The binder covers a patch of β-strands and an adjoining proline-containing loop on its target, a bacterial DUF4926 domain-containing protein. Two binder helices lie across this surface, which mixes nonpolar and acidic side chains.

Target sequence: MKPELYQEIVLKEDWEEFNLHRGDIATLIDFVPSPTGGEDGAILEVFNVRGEAIALVTVPVSSIESLGVKQQPAGDKSPAS

Starting binder: SSEEEELLKKELKEVIRLLTQLVETALPFIMKEAGGSDDPEVIESIAKILEKVAEIVIKTAKYLLERVKRKLEEAAQ

A model of the two together, with the target as the first chain:
């Protein structure tokens, strides 16, 4: 349910105002608490296919999902390293 | 070297842009969640959350600058 900080997450929906799409991968930087006890915000660092950071945005935590419980290998789908 | 200075300038410009975006998207989120409430408890929460946001900005700046430092070290080798 709640991803760990500095772990990879995947977007569950499009965020057109940030030019982000469902399935985009980002790093969870931190949470912003709701002042009314509602849904927290998640601060995300978003990378392009070259591994360069292109955005630091806040979305509701319901818009993200933990990428996985195991380390993802540096693989064909990630341009990193 | 001139290459290292150009890299530093580029990377710092990106750090500034990203930190600005962090603030520009985090603050409206807080205000939307507050819903314009005049409730003293909500107002007090906003103050605490703003303090937290400031801490997040500092923490994130350190994180981004460490990556710049690593890029400069790689460029120097």
């Amino acid at each position: 349910m709640k991803p760990e900080l500095y772990q990879e997450i995947v977007l569950k929906e499009d965020w057109e105002e940030f030019n982000l799409h469902r399935g985009d991968i980002a790093t969870l930087i931190d949470f912003v608490p709701s002042p009314t006890g509602g849904e927290d915000g998640a601060i995300l660092e978003v990378f392009n296919v070259r591994g360069e950071a292109i955005a630091l945005v806040t979305v509701p935590v319901s818009s993200i999902e933990s990428l996985g419980v195991k380390q993802q290998p540096a693989g064909d789908k990630s341009p990193a390293s | 070297s001139s290459e290292e200075e150009e890299l530093l300038k580029k990377e710092l410009k990106e750090v500034i842009r990203l930190l600005t975006q962090l603030v520009e998207t985090a603050l409206p989120f807080i205000m939307k969640e507050a819903g314009g409430s005049d409730d003293p408890e909500v107002i007090e929460s906003i103050a605490k959350i703003l303090e937290k946001v400031a801490e997040i900005v500092i923490k994130t700046a350190k994180y981004l600058l460490e990556r710049v430092k690593r890029k400069l070290e790689e460029a120097a080798q």

All structures and effects on binding described here are computed, not measured. Each mutant is made from, and compared with, the incumbent, meaning the best design so far.

## Mutant 1

Changing Lys52 to Ile, in the second helix, gives a predicted gain. Both side chains rest against target Pro33, but an uncharged, branched one probably suits the nonpolar ring better. This mutant becomes the incumbent.

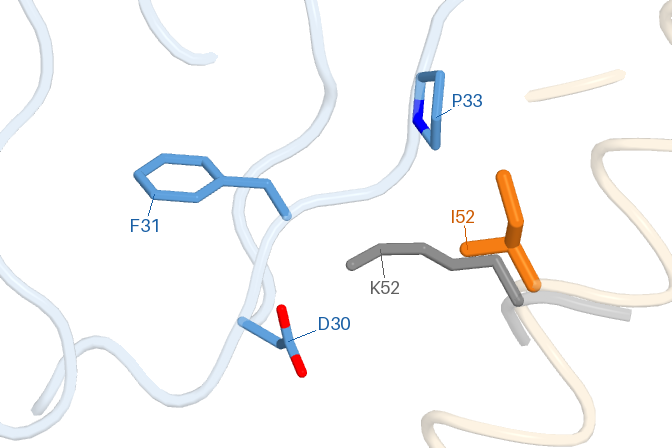
Lys52 (gray) to Ile (orange), with target Asp30, Phe31 and Pro33 in blue. Dashes in these pictures mark polar contacts in a single prediction; the text counts only contacts that most of the models share.

## Mutant 2

With Lys32 to Arg and Ile49 to Arg, computed binding goes down sharply. Position 32, previously without a stable partner, hydrogen-bonds to the backbone of target Glu39. Ile49 lies along target Pro33, Ser34 and Pro35, whereas arginine leaves Pro33 and bonds to the Ser34 backbone. Binder Glu33 shifts its hydrogen bond from Ser34 to target Thr36.

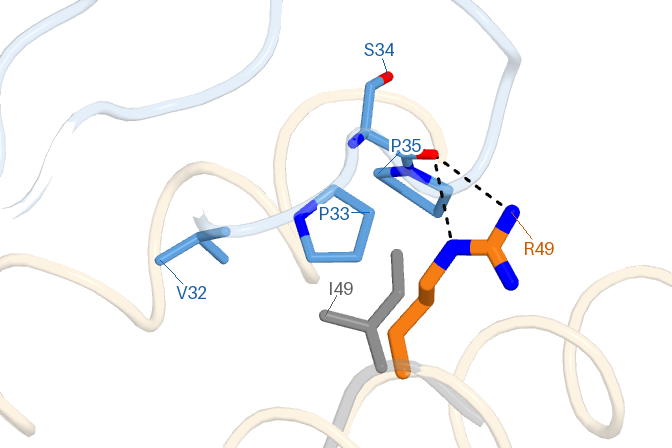
Ile49 to Arg, beside target Val32 through Pro35.

## Mutant 3

Ile56 to Val with Lys59 to Met, both in the second helix, comes out far behind in the prediction. Valine keeps target Ile43 but no longer reaches Asp30. Methionine gives up the lysine's salt bridge to Asp30 and its contact with target Tyr6. Either change could be responsible.

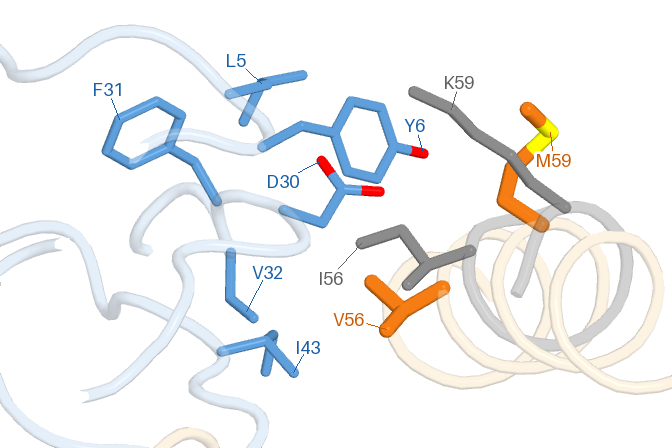
Ile56 to Val and Lys59 to Met, near target Tyr6, Asp30 and Ile43.

## Mutant 4

The modelled interface deteriorates severely on changing Leu18 to Glu and Leu22 to Tyr. In the incumbent, these first-helix leucines together cover target Ile43, Ala55 and Leu56. The mutant cannot be placed reliably, so its contacts are unknown, though a charge or a bulky ring may suit this nonpolar patch poorly.

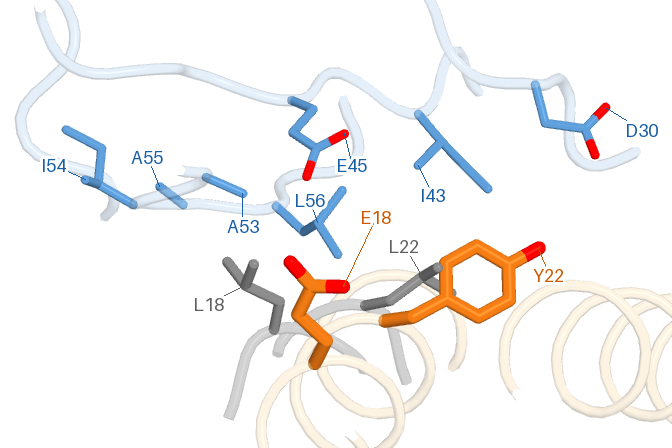
Leu18 to Glu and Leu22 to Tyr, near target Ile43, Ala55 and Leu56.

## Mutant 5

Ile49 to Arg alone produces a large predicted loss. Of the isoleucine's partners in the target loop, only Pro35 remains. Binder Ile30 also leaves Pro35, and binder Glu33 loses its hydrogen bond to Ser34. A long, charged side chain here seems to unsettle its neighbours too.

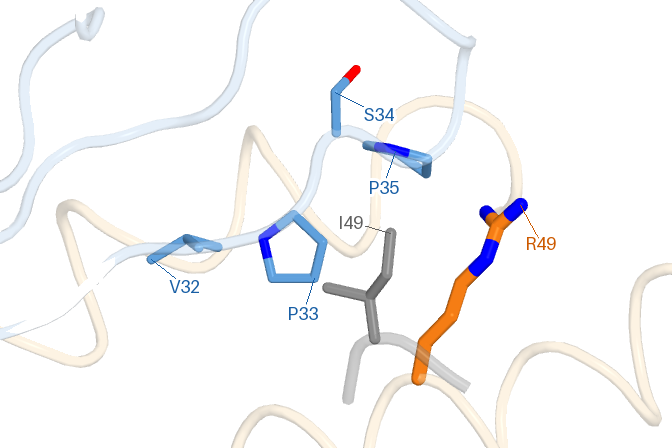
Ile49 to Arg, with target Val32, Pro33, Ser34 and Pro35.

## Mutant 6

Combining Gln21 to Met and Ala34 to Tyr in the first helix underperforms badly in silico. Methionine retains target Ala55 but loses Leu56 and Val57, including the glutamine's hydrogen bond to the Leu56 backbone. Alanine grazes target Pro35 and Thr36, while tyrosine finds no lasting partner. The two effects cannot be separated.

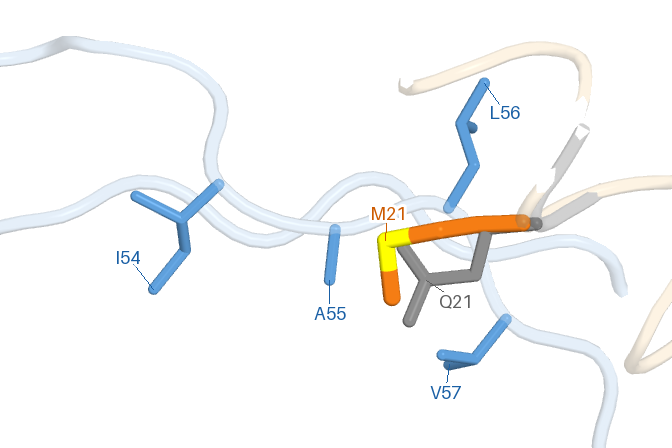
Gln21 to Met, beside target Ile54 through Val57.

## Mutant 7

For Ile49 to Phe, computed binding falls steeply. The ring keeps both target loop prolines and trades Ser34 for Val32. Meanwhile, binder Ile30 loses Val32, binder Phe29 loses target Thr58, and binder Glu33 no longer bonds to Ser34. Shape therefore appears to matter here as well as nonpolar character.

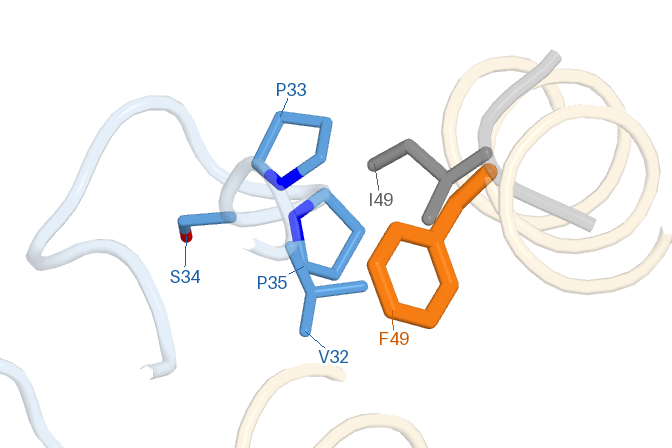
Ile49 to Phe, with target Val32 through Pro35.

## Mutant 8

A large predicted loss follows Arg17 to Pro and Ile30 to Gln. Proline removes a hydrogen bond to the backbone of target Ile54 and may distort the first helix. Glutamine keeps target Val32 and Pro35 and adds a bond to the Pro33 backbone, but binder Glu33 parts from Ser34 and Pro35.

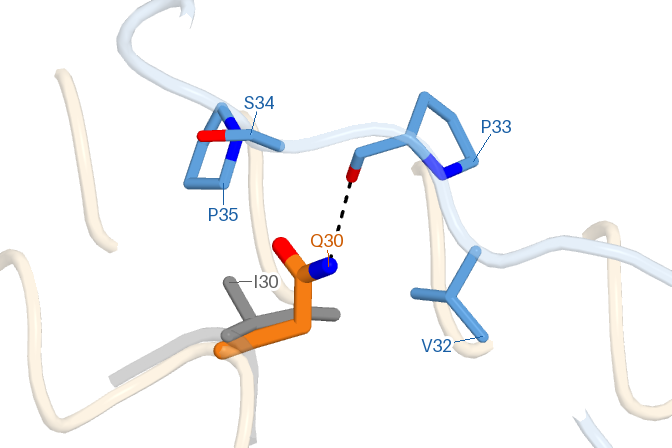
Ile30 to Gln, beside target Val32 through Pro35.

## Mutant 9

Ile56 to Arg with Thr60 to Ser falls far behind in the prediction. Arginine keeps the isoleucine's partners, bonds to the backbone of target Ile29 and forms a salt bridge with target Asp30. Binder Lys59 loses its own bridge to Asp30, so one ion pair merely replaces another. Position 60 only skims the target with either side chain.

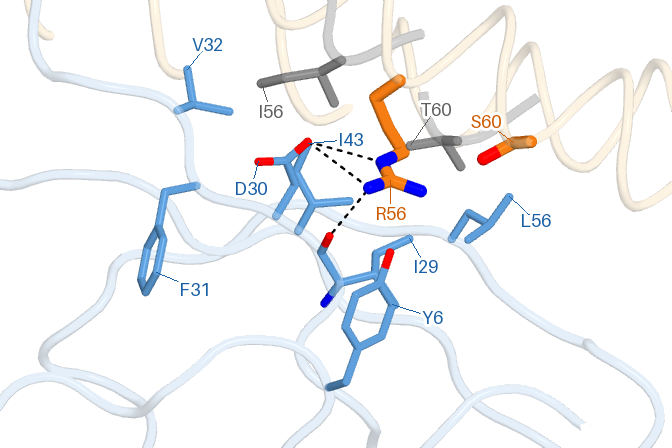
Ile56 to Arg and Thr60 to Ser, near target Ile29, Asp30, Ile43 and Leu56.

## Mutant 10

With Glu33 to His, late in the first helix, the modelled interface deteriorates greatly. Histidine stays against target Pro35 but loses the glutamate's contact and hydrogen bond with Ser34. A flexible carboxylate is probably better placed than a ring to meet that serine.

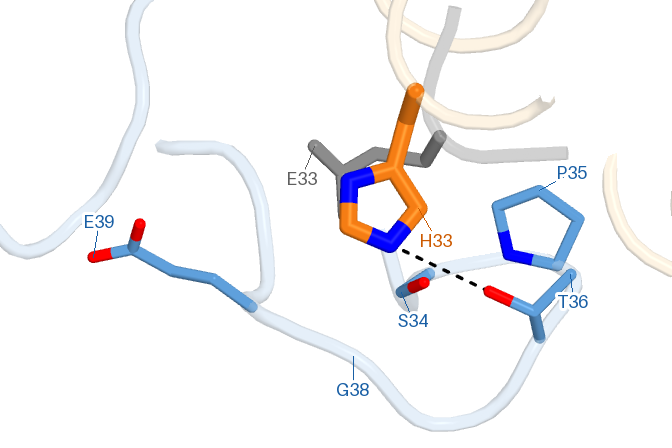
Glu33 to His, beside target Ser34, Pro35 and Thr36.

## Mutant 11

Gln21 to Val and Phe29 to Arg together send computed binding far down. In the incumbent, Gln21 runs along target Ala55 through Val57, and Phe29 sits among target Asp40, Gly41, Thr58 and Pro60. No dependable arrangement emerges for the mutant, so new contacts cannot explain the result.

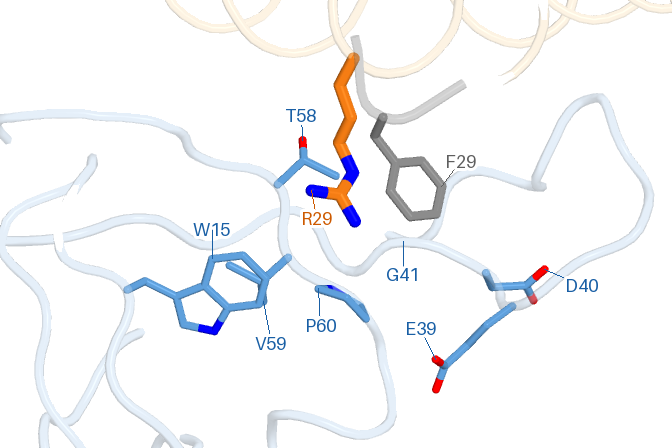
Phe29 to Arg, near target Asp40, Gly41, Thr58 and Pro60.

## Mutant 12

The pairing of Ala26 to Tyr and Glu33 to Thr underperforms by a wide margin in silico. Its placement on the target is uncertain. Tyrosine may crowd target Val32 and Thr58, which alanine just brushes, and threonine may be too short to preserve the hydrogen bond to target Ser34.

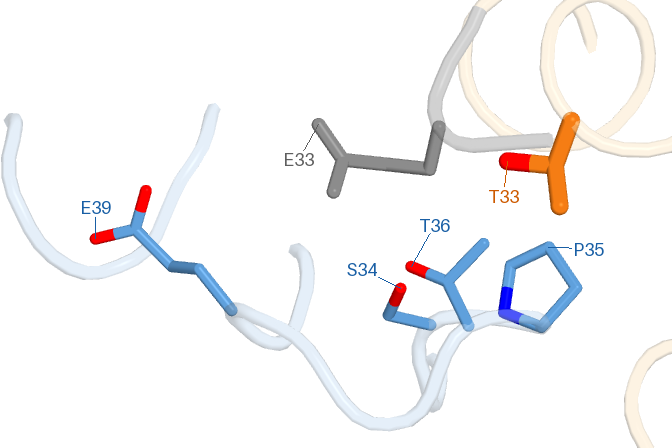
Glu33 to Thr, overlaid on the incumbent's pose, with target Ser34, Pro35 and Thr36.

## Mutant 13

With Gln21 to Ser and Leu22 to Val, the modelled interface improves. Both smaller residues still touch target Leu56, although their hydrogen bonds to it and their other contacts disappear. Binder Arg17 gains a bond to the backbone of target Ala53, while binder Thr25 and Phe29 pick up target Leu56 and Val32 and release Phe18 and Asp40, respectively. Less bulk may let the first helix settle differently, but neither change can be credited alone. Both carry forward in the new incumbent.

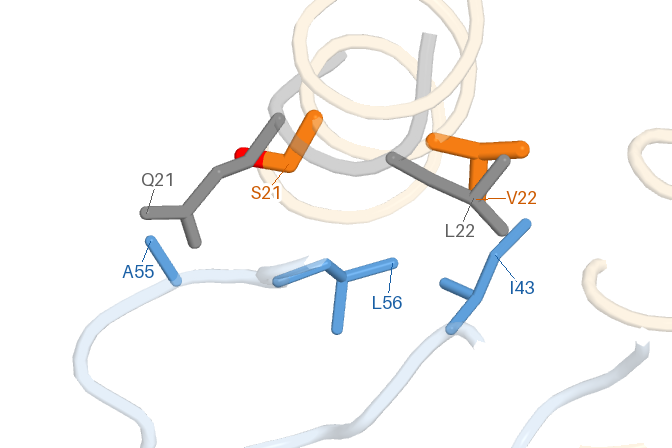
Gln21 to Ser and Leu22 to Val, with the old binder overlaid on the new pose, near target Ile43, Ala55 and Leu56.

## Mutant 14

Ile56 to Ala brings a large predicted loss. Isoleucine fits against target Asp30, Val32 and Ile43, all of which alanine scarcely reaches. Contacts also shift along the first helix, but unfilled space beneath the second is a likely cause.

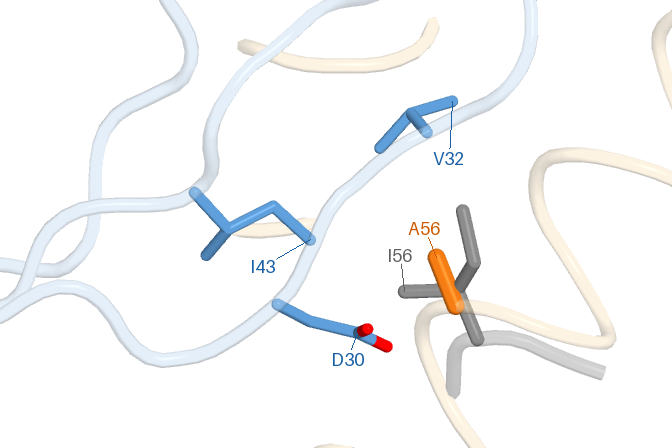
Ile56 to Ala, with the old binder overlaid on the new pose, near target Asp30, Val32 and Ile43.

## Mutant 15

Leu18 to Val with Glu33 to Asp comes out behind in the prediction. Position 18 moves from target Ala53 to Leu56. Aspartate keeps the hydrogen bond to target Ser34 and adds one to Thr36, but binder Arg17 loses its bond to target Ile54. Retaining a carboxylate may explain why the loss is milder than with histidine.

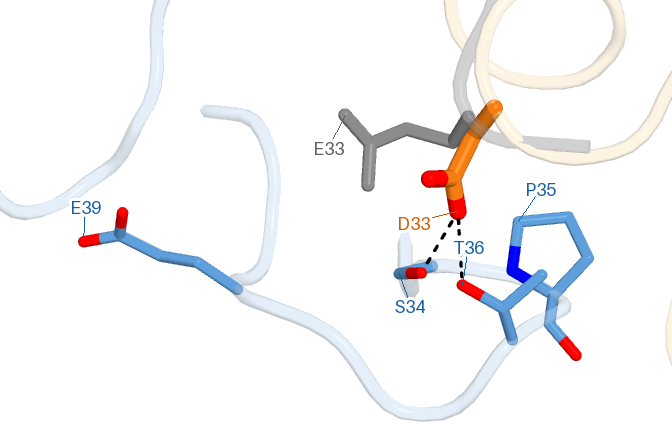
Glu33 to Asp, beside target Ser34, Pro35 and Thr36.

## Mutant 16

On the updated incumbent, Ile49 to Arg again lowers computed binding sharply. Arginine keeps target Pro35 but loses Pro33, and binder Glu33 once more loses its bond to target Ser34. The altered first helix does not rescue this change.

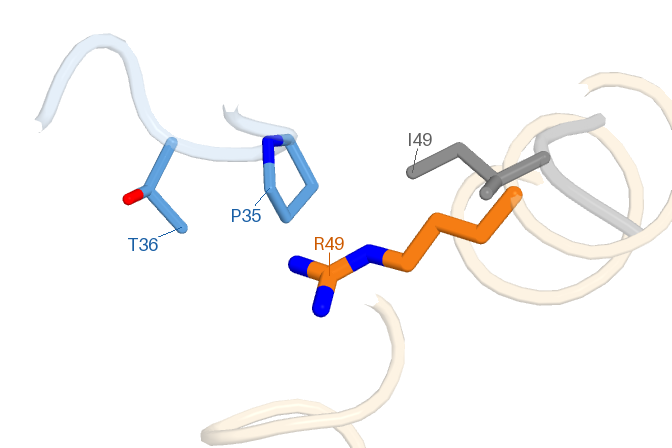
Ile49 to Arg, with the old binder overlaid on the new pose, near target Pro35 and Thr36.

## What the predictions favor

The best design is mutant 13, which carries Gln21 to Ser, Leu22 to Val and Lys52 to Ile. It comes out far ahead of the start in the prediction, with a confidently modelled interface.

Final binder: SSEEEELLKKELKEVIRLLTSVVETALPFIMKEAGGSDDPEVIESIAKILEIVAEIVIKTAKYLLERVKRKLEEAAQ

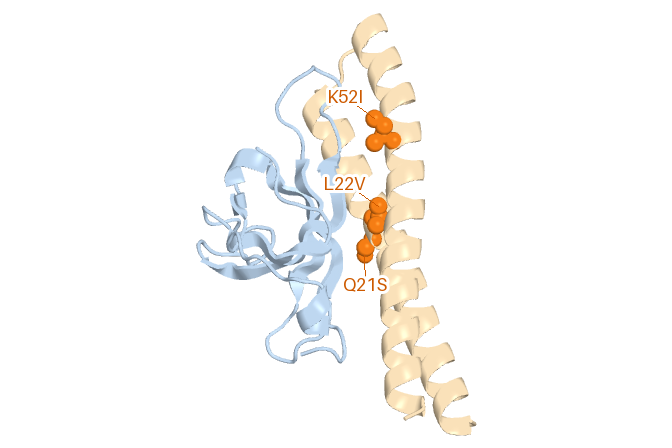
The final complex, with the target pale blue, the binder pale orange and side chains that differ from the start as orange spheres.

At the target's Pro33–Pro35 loop, the predictions favor branched nonpolar side chains, supplied by binder Ile30, Ile49 and Ile52, with binder Glu33 hydrogen-bonding to Ser34. Over the strands, they favor isoleucine at binder position 56, against target Val32 and Ile43, and the compact pair Ser21 and Val22 against target Leu56. Binder Arg17 and Thr25 bond to the target backbone, Phe29 covers target Gly41 and Thr58, and Lys59 and Arg67 pair with target Asp30 and Glu45, although none of these is tested alone.

The clearest changes to avoid are arginine or phenylalanine at binder position 49, alanine at 56 and histidine at 33. Paired changes argue more tentatively against charges at 18, 29 and 56, bulky rings at 22 and 26, and proline within the first helix. New hydrogen bonds or salt bridges do not assure a predicted gain when existing contacts give way.